User: The target is an ArsR family transcriptional regulator from the PVC group: MLKYDRNCCKREAEVFKALGHPTRLWIVQQLADGEHCVCEFVEAVGADFSTISKHLSVLKQAGVIEDDKRGKSVYYRLACPCVLAMLDCVSKR

The starting nanobody is: QVQLVESGGGLVQAGGSLRLSCAASGFTFPVVEVWWYRQAPGKEREWVAAIAMRGGTTWYADSVKGRFTISRDNAKNTVYLQMNSLKPEDTAVYYCNVFERLPSGRLTSYWGQGTQVTVSA

Here is the predicted structure of the unmutated complex.
């Protein structure tokens, strides 16, 4: 008999929801080589600063990425590389 | 043709040290991140450490923090795992998993063959 726990998987669901956007998936993959600032994502994507900052905020609030303020610049990095393993698996099917 | 070669494994007494190497060759596009995993007999493969090849950000499993250090030499396309204060529970085959970034921005990964580490009491 299956047992249901209403509280199961809430944290994981928040992570998957944060990853559920093509731009955010791309951002996460660019962070695999190291940290990047907001300006690098704005330039590469060609979207306005507020749009990119919102994507980064969604990822940060879900715990996928972390910021690191250095002087007047904010850099982002992966909080855990584990999301890359999942993306790799899905990409290879 | 992509090749990953782990080396540096061996037999060592508890408290000892070993340095593992993961040498990557044959990649068309940049190697961006490298992970170390290990697998002991009868157990599931366990993630150990990771390094981002630009800037050198590192991550470690709690079981190895303070004892293991991951590092890279981009000129040689090689990643190292320095293992200090080794314990019998560190006995395992150690594998590297290397991520290549394609022109689209998408990642793909490759596994090495593994190198045996045995830590005697």
């Amino acid at each position: 008999m299956l047992k249901y726990d209403r509280n199961c998987c809430k944290r994981e669901a928040e992570v998957f929801k944060a990853l559920g956007h093509p731009t955010r998936l791309w951002i996460v993959q660019q962070l695999a080589d190291g940290e990047h600032c907001v300006c690098e994502f704005v330039e590469a994507v060609g979207a306005d600063f507020s749009t990119i900052s919102k994507h980064l905020s969604v990822l940060k609030q879900a715990g996928v990425i972390e910021d690191d303020k250095r002087g007047k610049s904010v850099y982002y990095r992966l909080a855990c590389p584990c999301v890359l393993a999942m993306l790799d698996c899905v990409s290879k099917r | 043709q992509v090749q990953l070669v782990e080396s540096g494994g061996g037999l060592v007494q508890a408290g000892g040290s070993l340095r593992l190497s993961c040498a990557a060759s044959g990649f068309t596009f940049p190697v961006v991140e490298v992970w170390w995993y290990r697998q002991a007999p009868g157990k599931e493969r366990e993630w150990v450490a990771a390094i981002a090849m630009r800037g050198g950000t590192t991550w470690y499993a709690d079981s190895v923090k303070g004892r293991f250090t991951i590092s890279r030499d981009n000129a040689k396309n090689t990643v190292y795992l320095q293992m200090n204060s080794l314990k019998p529970e560190d006995t395992a085959v150690y594998y590297c998993n290397v991520f290549e970034r394609l022109p689209s921005g998408r990642l793909t990964s490759y596994w090495g063959q593994g190198t045996q580490v045995t830590v005697s009491a």

Where do they meet?

Reply: With each chain numbered sequentially, not by an antibody scheme, the site spans two stretches of the target. One runs from helix residues W26, Q29, Q30, A32 and D33 into the loop G34 to H36. The other includes strand residue L78, loop residue A79, and helix residues P81, L84, A85, D88 and K92. All structures here, and all verdicts on whether binding rises, falls or holds, are computed rather than measured.

User: The first mutant combines V32→R in CDR1 with R54→N in CDR2. Both original residues rest against target D33, and R54 adds a salt bridge to it and hydrogen bonds to target D33, E35 and H36. If built, would this beat the starting design?

Reply: Probably not; it is predicted to fall far short. No reliable binding pose emerges. Losing the arginine's polar network is a plausible cause, but the two substitutions can't be judged separately.

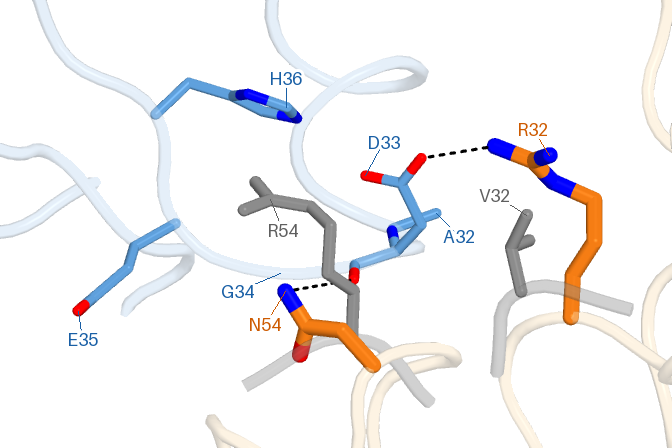
Binder V32→R and R54→N beside target A32 to H36, with old side chains gray, new ones orange and target residues blue. These views use one predicted model apiece and draw its polar contacts as dashes; the discussion ignores those that don't recur across predictions.

User: Binder M53 only grazes target D33, while R101 in CDR3 forms a salt bridge with it and hydrogen-bonds to the target's Q30 backbone. Is binding worse or better with M53→Y plus R101→N?

Reply: Far worse, by prediction, and the complex can't be placed with confidence. Asparagine lacks arginine's reach and charge, which may explain it, though the bulky tyrosine could contribute.

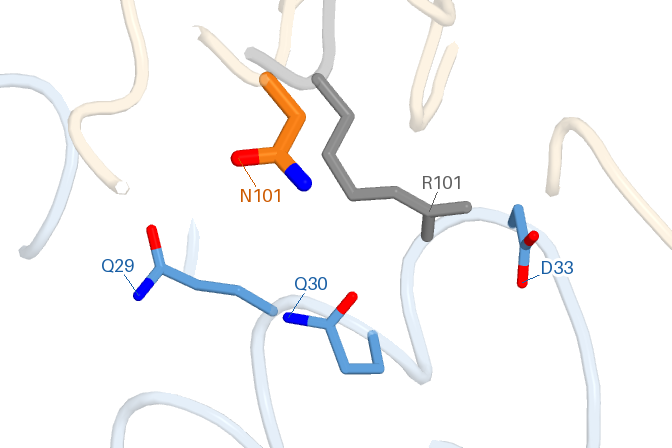
Binder R101→N, laid onto the earlier pose, near target Q29, Q30 and D33.

User: Does R54→L alone, replacing the arginine that engages target D33, E35 and H36, make the association less stable?

Reply: Yes, the modelled association becomes less stable, with no dependable pose. Leucine's side chain offers neither charge nor hydrogen bonds, so it probably suits this acidic patch poorly. The starting design remains the current lead.

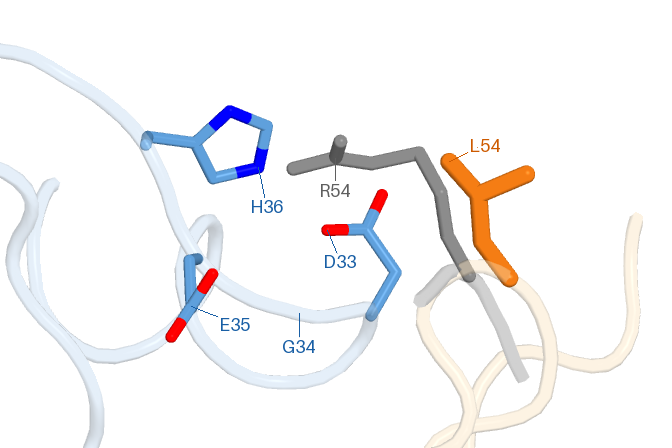
Binder R54→L beside target D33, G34, E35 and H36.

User: Binder A52 sits against target D33, and the backbone of binder G105 hydrogen-bonds to target Q30. Rate A52→I with G105→L: helps, hurts, or neutral?

Reply: It hurts predicted binding badly, leaving the pose uncertain. Both substitutions put bulk where a tiny residue sits close to the target, so crowding at either could be responsible.

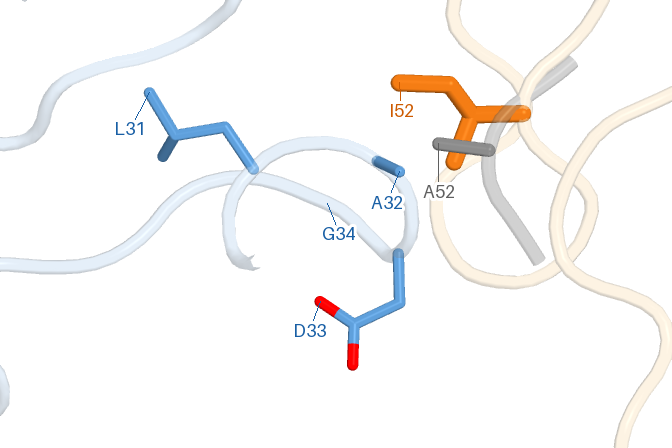
Binder A52→I next to target L31, A32, D33 and G34.

User: Binder E33, in CDR1, leans on target A32. Is E33→Q a neutral change as far as binding goes?

Reply: No, it's predicted to be beneficial, and this mutant becomes the current lead. Q33 hydrogen-bonds to the backbone of target A32, and binder R54 gains contact with target G34. The likely reason is that an amide can donate a hydrogen bond to a backbone carbonyl, which a carboxylate cannot. Shedding negative charge near target D33 may also help.

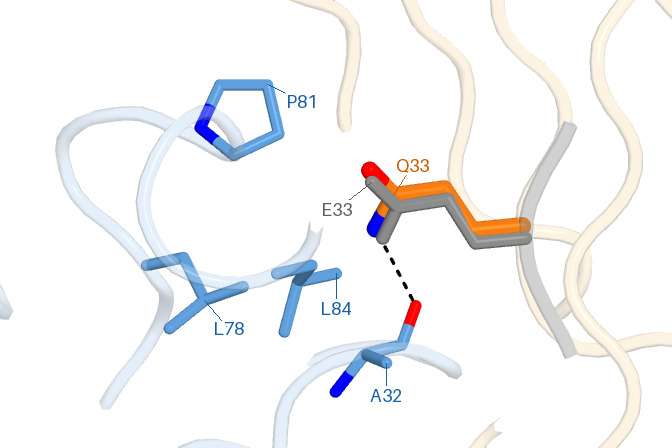
Binder E33→Q among target A32, L78, P81 and L84.

User: R106 in the binder's CDR3 just brushes target Q29 and S91. Would an R106→Y mutant outdo the current lead?

Reply: Probably not; they're expected to be even, so arginine stays. The tyrosine settles against target S91, and binder R101 gains a hydrogen bond to target Q29. However, binder G105 and L107 lose their backbone hydrogen bonds and R101 fits less closely against target D33, so gains and losses may cancel.

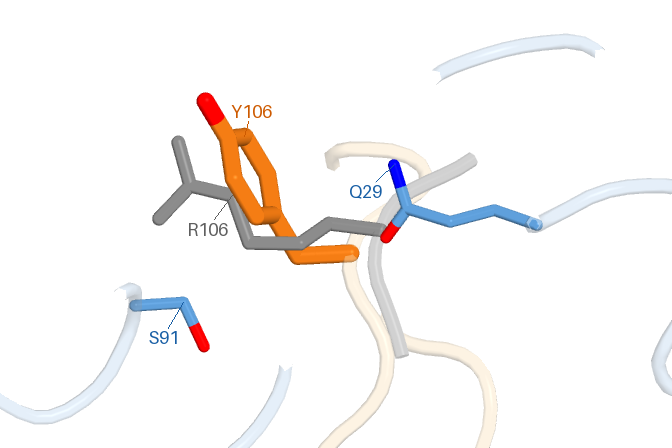
Binder R106→Y with target Q29 and S91.

User: Binder L107 lies against target Q29 and L84, with its backbone hydrogen-bonded to Q29. Is binding worse or better with L107→E?

Reply: Much worse in the prediction, which yields no trustworthy pose. Glutamate probably pays a heavy price for giving up water beside the nonpolar target L84.

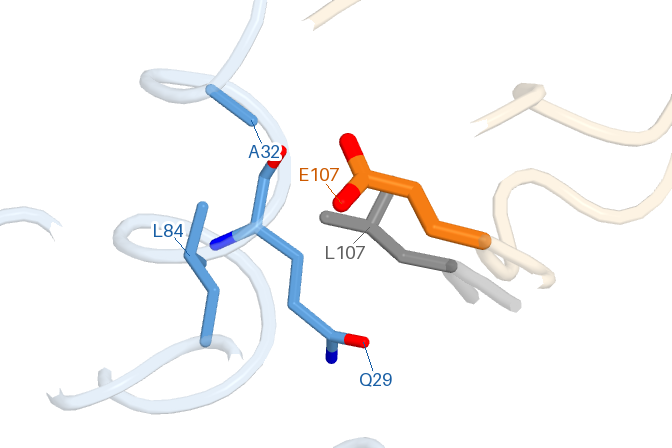
Binder L107→E, superimposed on the earlier pose, with target Q29, A32 and L84.

User: S104, also in CDR3, hardly reaches target W26. Does S104→G destabilize the association?

Reply: No, the computed association becomes more stable, and the current lead now carries E33→Q and S104→G. The backbone of G104 forms a hydrogen bond with target W26. Glycine allows backbone angles that other residues resist, which may let the loop turn toward that partner.

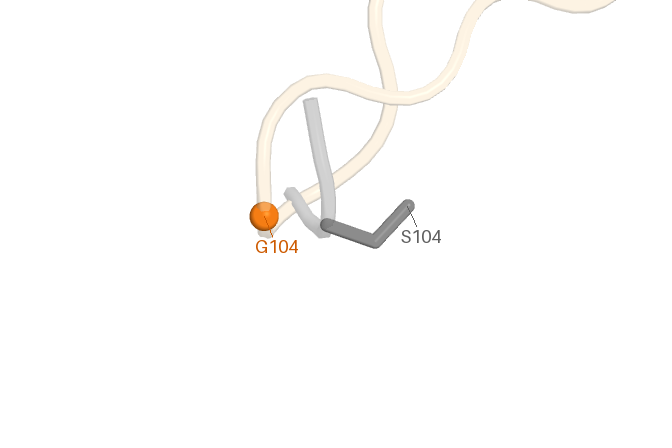
Binder S104→G, with no target residue near enough to be drawn.

User: Binder Q33 touches target A32 and hydrogen-bonds to its backbone. Does Q33→L help, hurt, or make no difference?

Reply: It makes no real difference to predicted binding, so glutamine stays. Leucine keeps the contact with target A32 but drops the hydrogen bond, while binder W35 and A50 lose contact with target A85 and P81, respectively. That bond therefore looks dispensable, and the earlier gain may owe more to removing glutamate's charge.

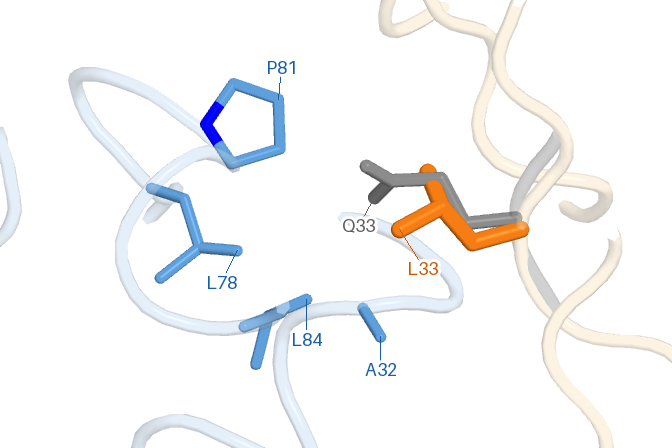
Binder Q33→L among target A32, L78, P81 and L84.

User: Binder R54 now contacts target D33 through H36, salt bridge included. Is R54→S a neutral change?

Reply: No, it's computed to be detrimental. Serine keeps the backbone pairing with target D33, and binder G55 adds its own. But the salt bridge and the bonds to target E35 and H36 disappear, as does binder W59's bond to target L78. Together with the leucine result, this suggests that the arginine side chain itself matters.

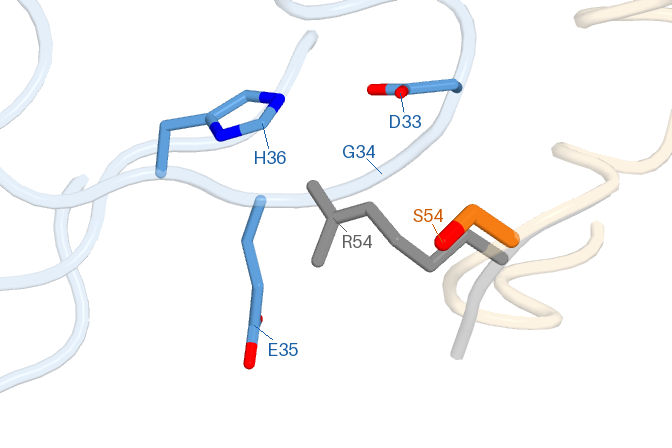
Binder R54→S beside target D33, G34, E35 and H36.

User: The backbone of binder G104 bonds to target W26. Assuming G104→T were built, would it beat the current lead?

Reply: Probably not; it is expected to fall short. Threonine loses the hydrogen bond and only skims target W26, much like the original serine. That fits the idea that this turn benefits from glycine's freedom.

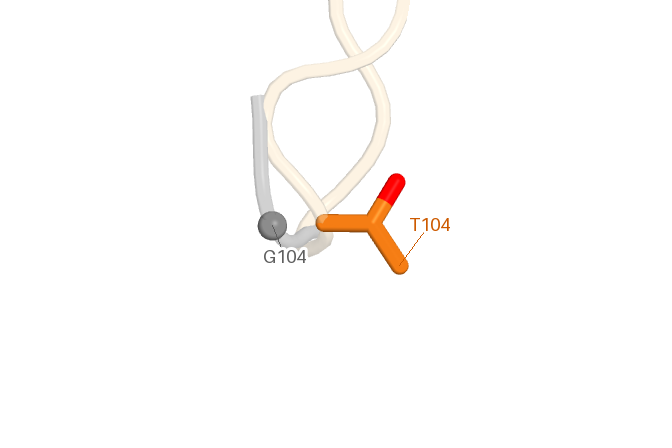
Binder G104→T, with no target residue close enough to show.

User: Binder A50 in CDR2 rests on target P81, and binder G105 has its backbone bond to target Q30. Is binding worse or better with A50→L and G105→N?

Reply: Far worse, as modelled, with no convincing pose. Leucine may crowd the proline, or asparagine may distort CDR3; this pairing can't tell us which.

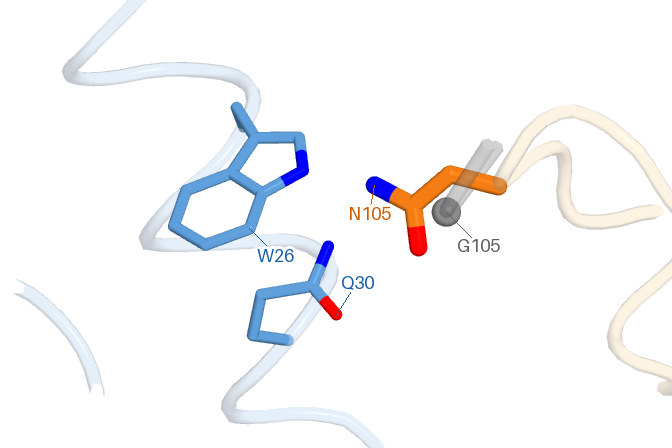
Binder G105→N near target W26 and Q30.

User: T108 in CDR3 makes only glancing contact with target D88 and K92. Does T108→N make the complex less stable?

Reply: Yes, it is predicted to be less stable, so threonine stays. Asparagine is just as peripheral, while binder R101 and L107 actually gain contacts with target Q30 and A32, respectively. The contacts don't explain this loss.

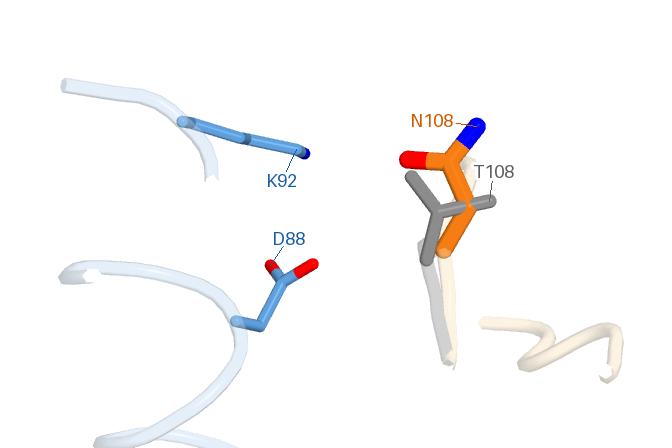
Binder T108→N near target D88 and K92.

User: In CDR1, V31 has no consistent contact with the target, while W35 lies against target P81 and A85. How do you rate V31→I with W35→M: helpful, harmful, or neutral?

Reply: Helpful, according to the prediction, and both join the current lead. I31 still has no steady partner, while M35 nestles against target P81 and L84. Flexible methionine may fit this nonpolar patch better than a rigid indole, but isoleucine could be shaping the loop, so neither earns the credit alone.

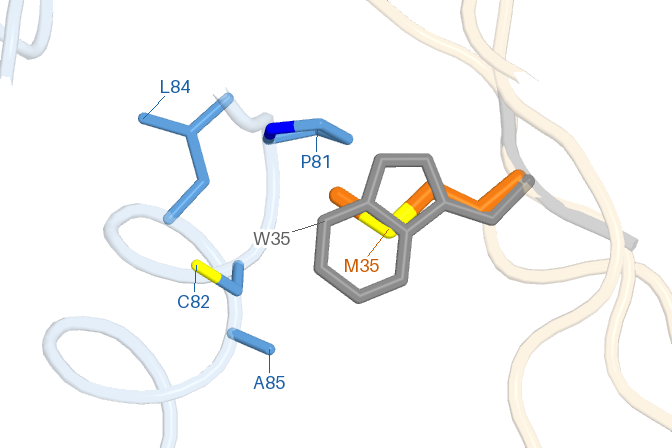
Binder W35→M against target P81, C82, L84 and A85.

User: Binder Q33 still touches target A32 and bonds to its backbone. Is Q33→I neutral for binding?

Reply: Yes, it's predicted to be neutral, and glutamine is kept. Isoleucine gives up the hydrogen bond but contacts both A32 and L84 on the target, and binder R101 gains a bond to target Q30. Again, an uncharged side chain of similar size seems sufficient.

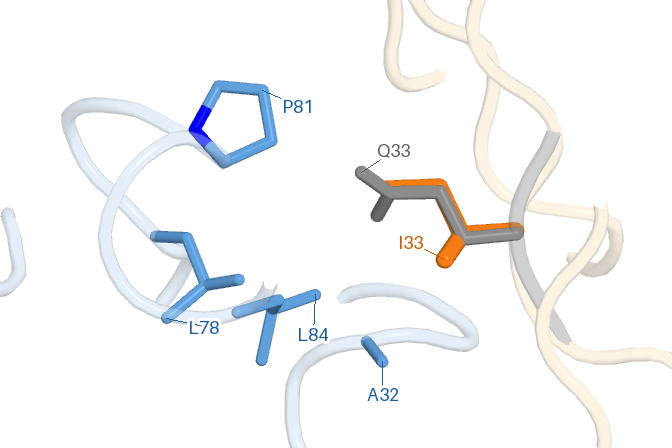
Binder Q33→I among target A32, L78, P81 and L84.

User: Binder L107 retains its contacts with target Q29 and L84. Would L107→Y bind better than the current lead?

Reply: Probably not; it is computed to fall far short. Tyrosine touches target Q29, A32 and L84 and hydrogen-bonds to Q29 and S91, and new contacts appear elsewhere. Yet binder R101 loses its salt bridge to target D33 and its bond to the Q30 backbone, and binder G104 lets go of target W26. The large ring seems to displace CDR3 from more valuable interactions.

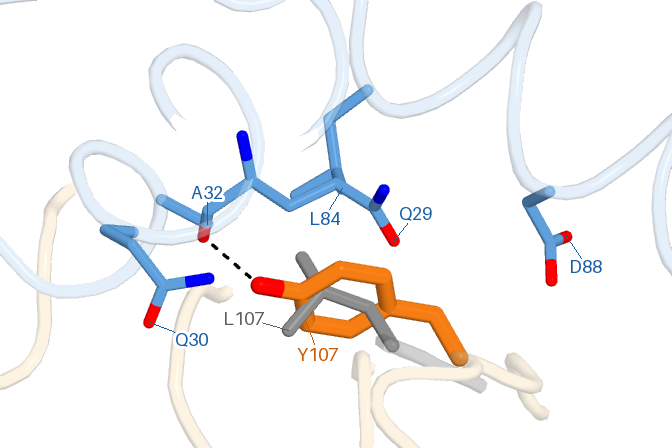
Binder L107→Y with target Q29, Q30, A32, L84 and D88.

User: For that same leucine against target Q29 and L84, is binding worse or better with L107→I?

Reply: Neither; predicted binding is about unchanged, and leucine stays. Isoleucine preserves both contacts and the backbone bond to target Q29. Binder Q33 and R101 pack more closely with target L84 and D33, respectively, while binder S109 loses a bond to target K92. Matching leucine's size and nonpolar character probably explains the tolerance.

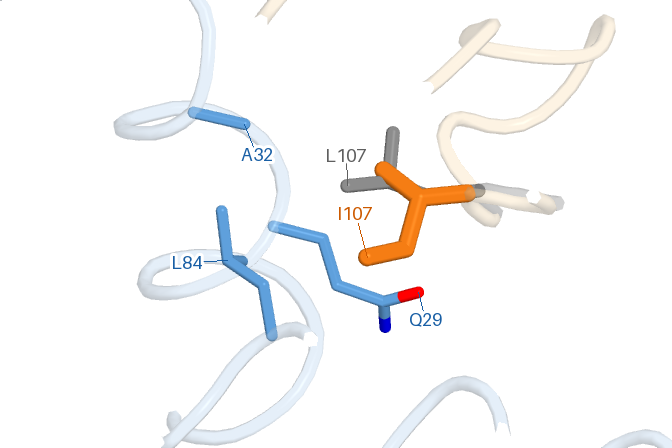
Binder L107→I with target Q29, A32 and L84.

User: Which design comes out best, and what does this target want from a binder?

Reply: The best carries V31→I, E33→Q, W35→M and S104→G. Its interface is modelled with confidence, and it is predicted to bind far better than the start: QVQLVESGGGLVQAGGSLRLSCAASGFTFPIVQVMWYRQAPGKEREWVAAIAMRGGTTWYADSVKGRFTISRDNAKNTVYLQMNSLKPEDTAVYYCNVFERLPGGRLTSYWGQGTQVTVSA

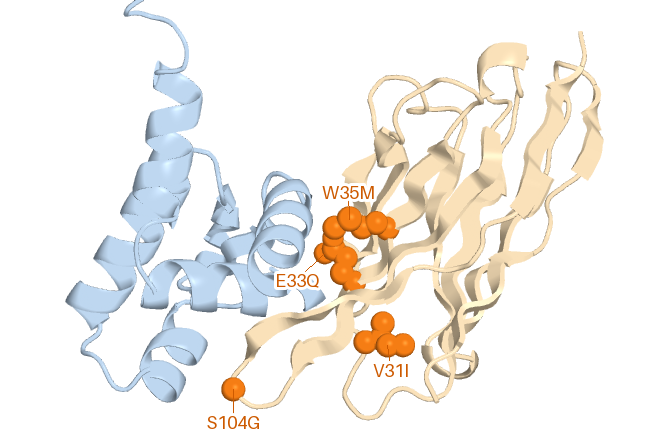
The whole final complex, with the target pale blue, the binder pale orange and side chains that differ from the start as orange spheres.

The predictions favor arginines at binder positions 54 and 101, both pairing with target D33, with the more direct evidence for R54. Nearby, binder position 33 does better uncharged, with glutamine, leucine and isoleucine about equal.

Over target P81 and L84, they favor a nonpolar surface, supplied by binder M35, W47, A50, W59, F99 and L107. Of these, only position 107 is varied alone, and it prefers a medium aliphatic side chain. Hydrogen bonds secure the edges: binder G104 and G105 reach target W26 and Q30 through their backbones, W59 meets the target backbone at L78 and A79, and S109 holds target D88 and K92.

The predictions argue against giving up R54, putting glutamate or tyrosine at binder position 107, replacing G104 with serine or threonine, or swapping T108 for asparagine. Enlarging binder V32, A50, A52 or G105 also looks risky, though that evidence comes only from paired substitutions.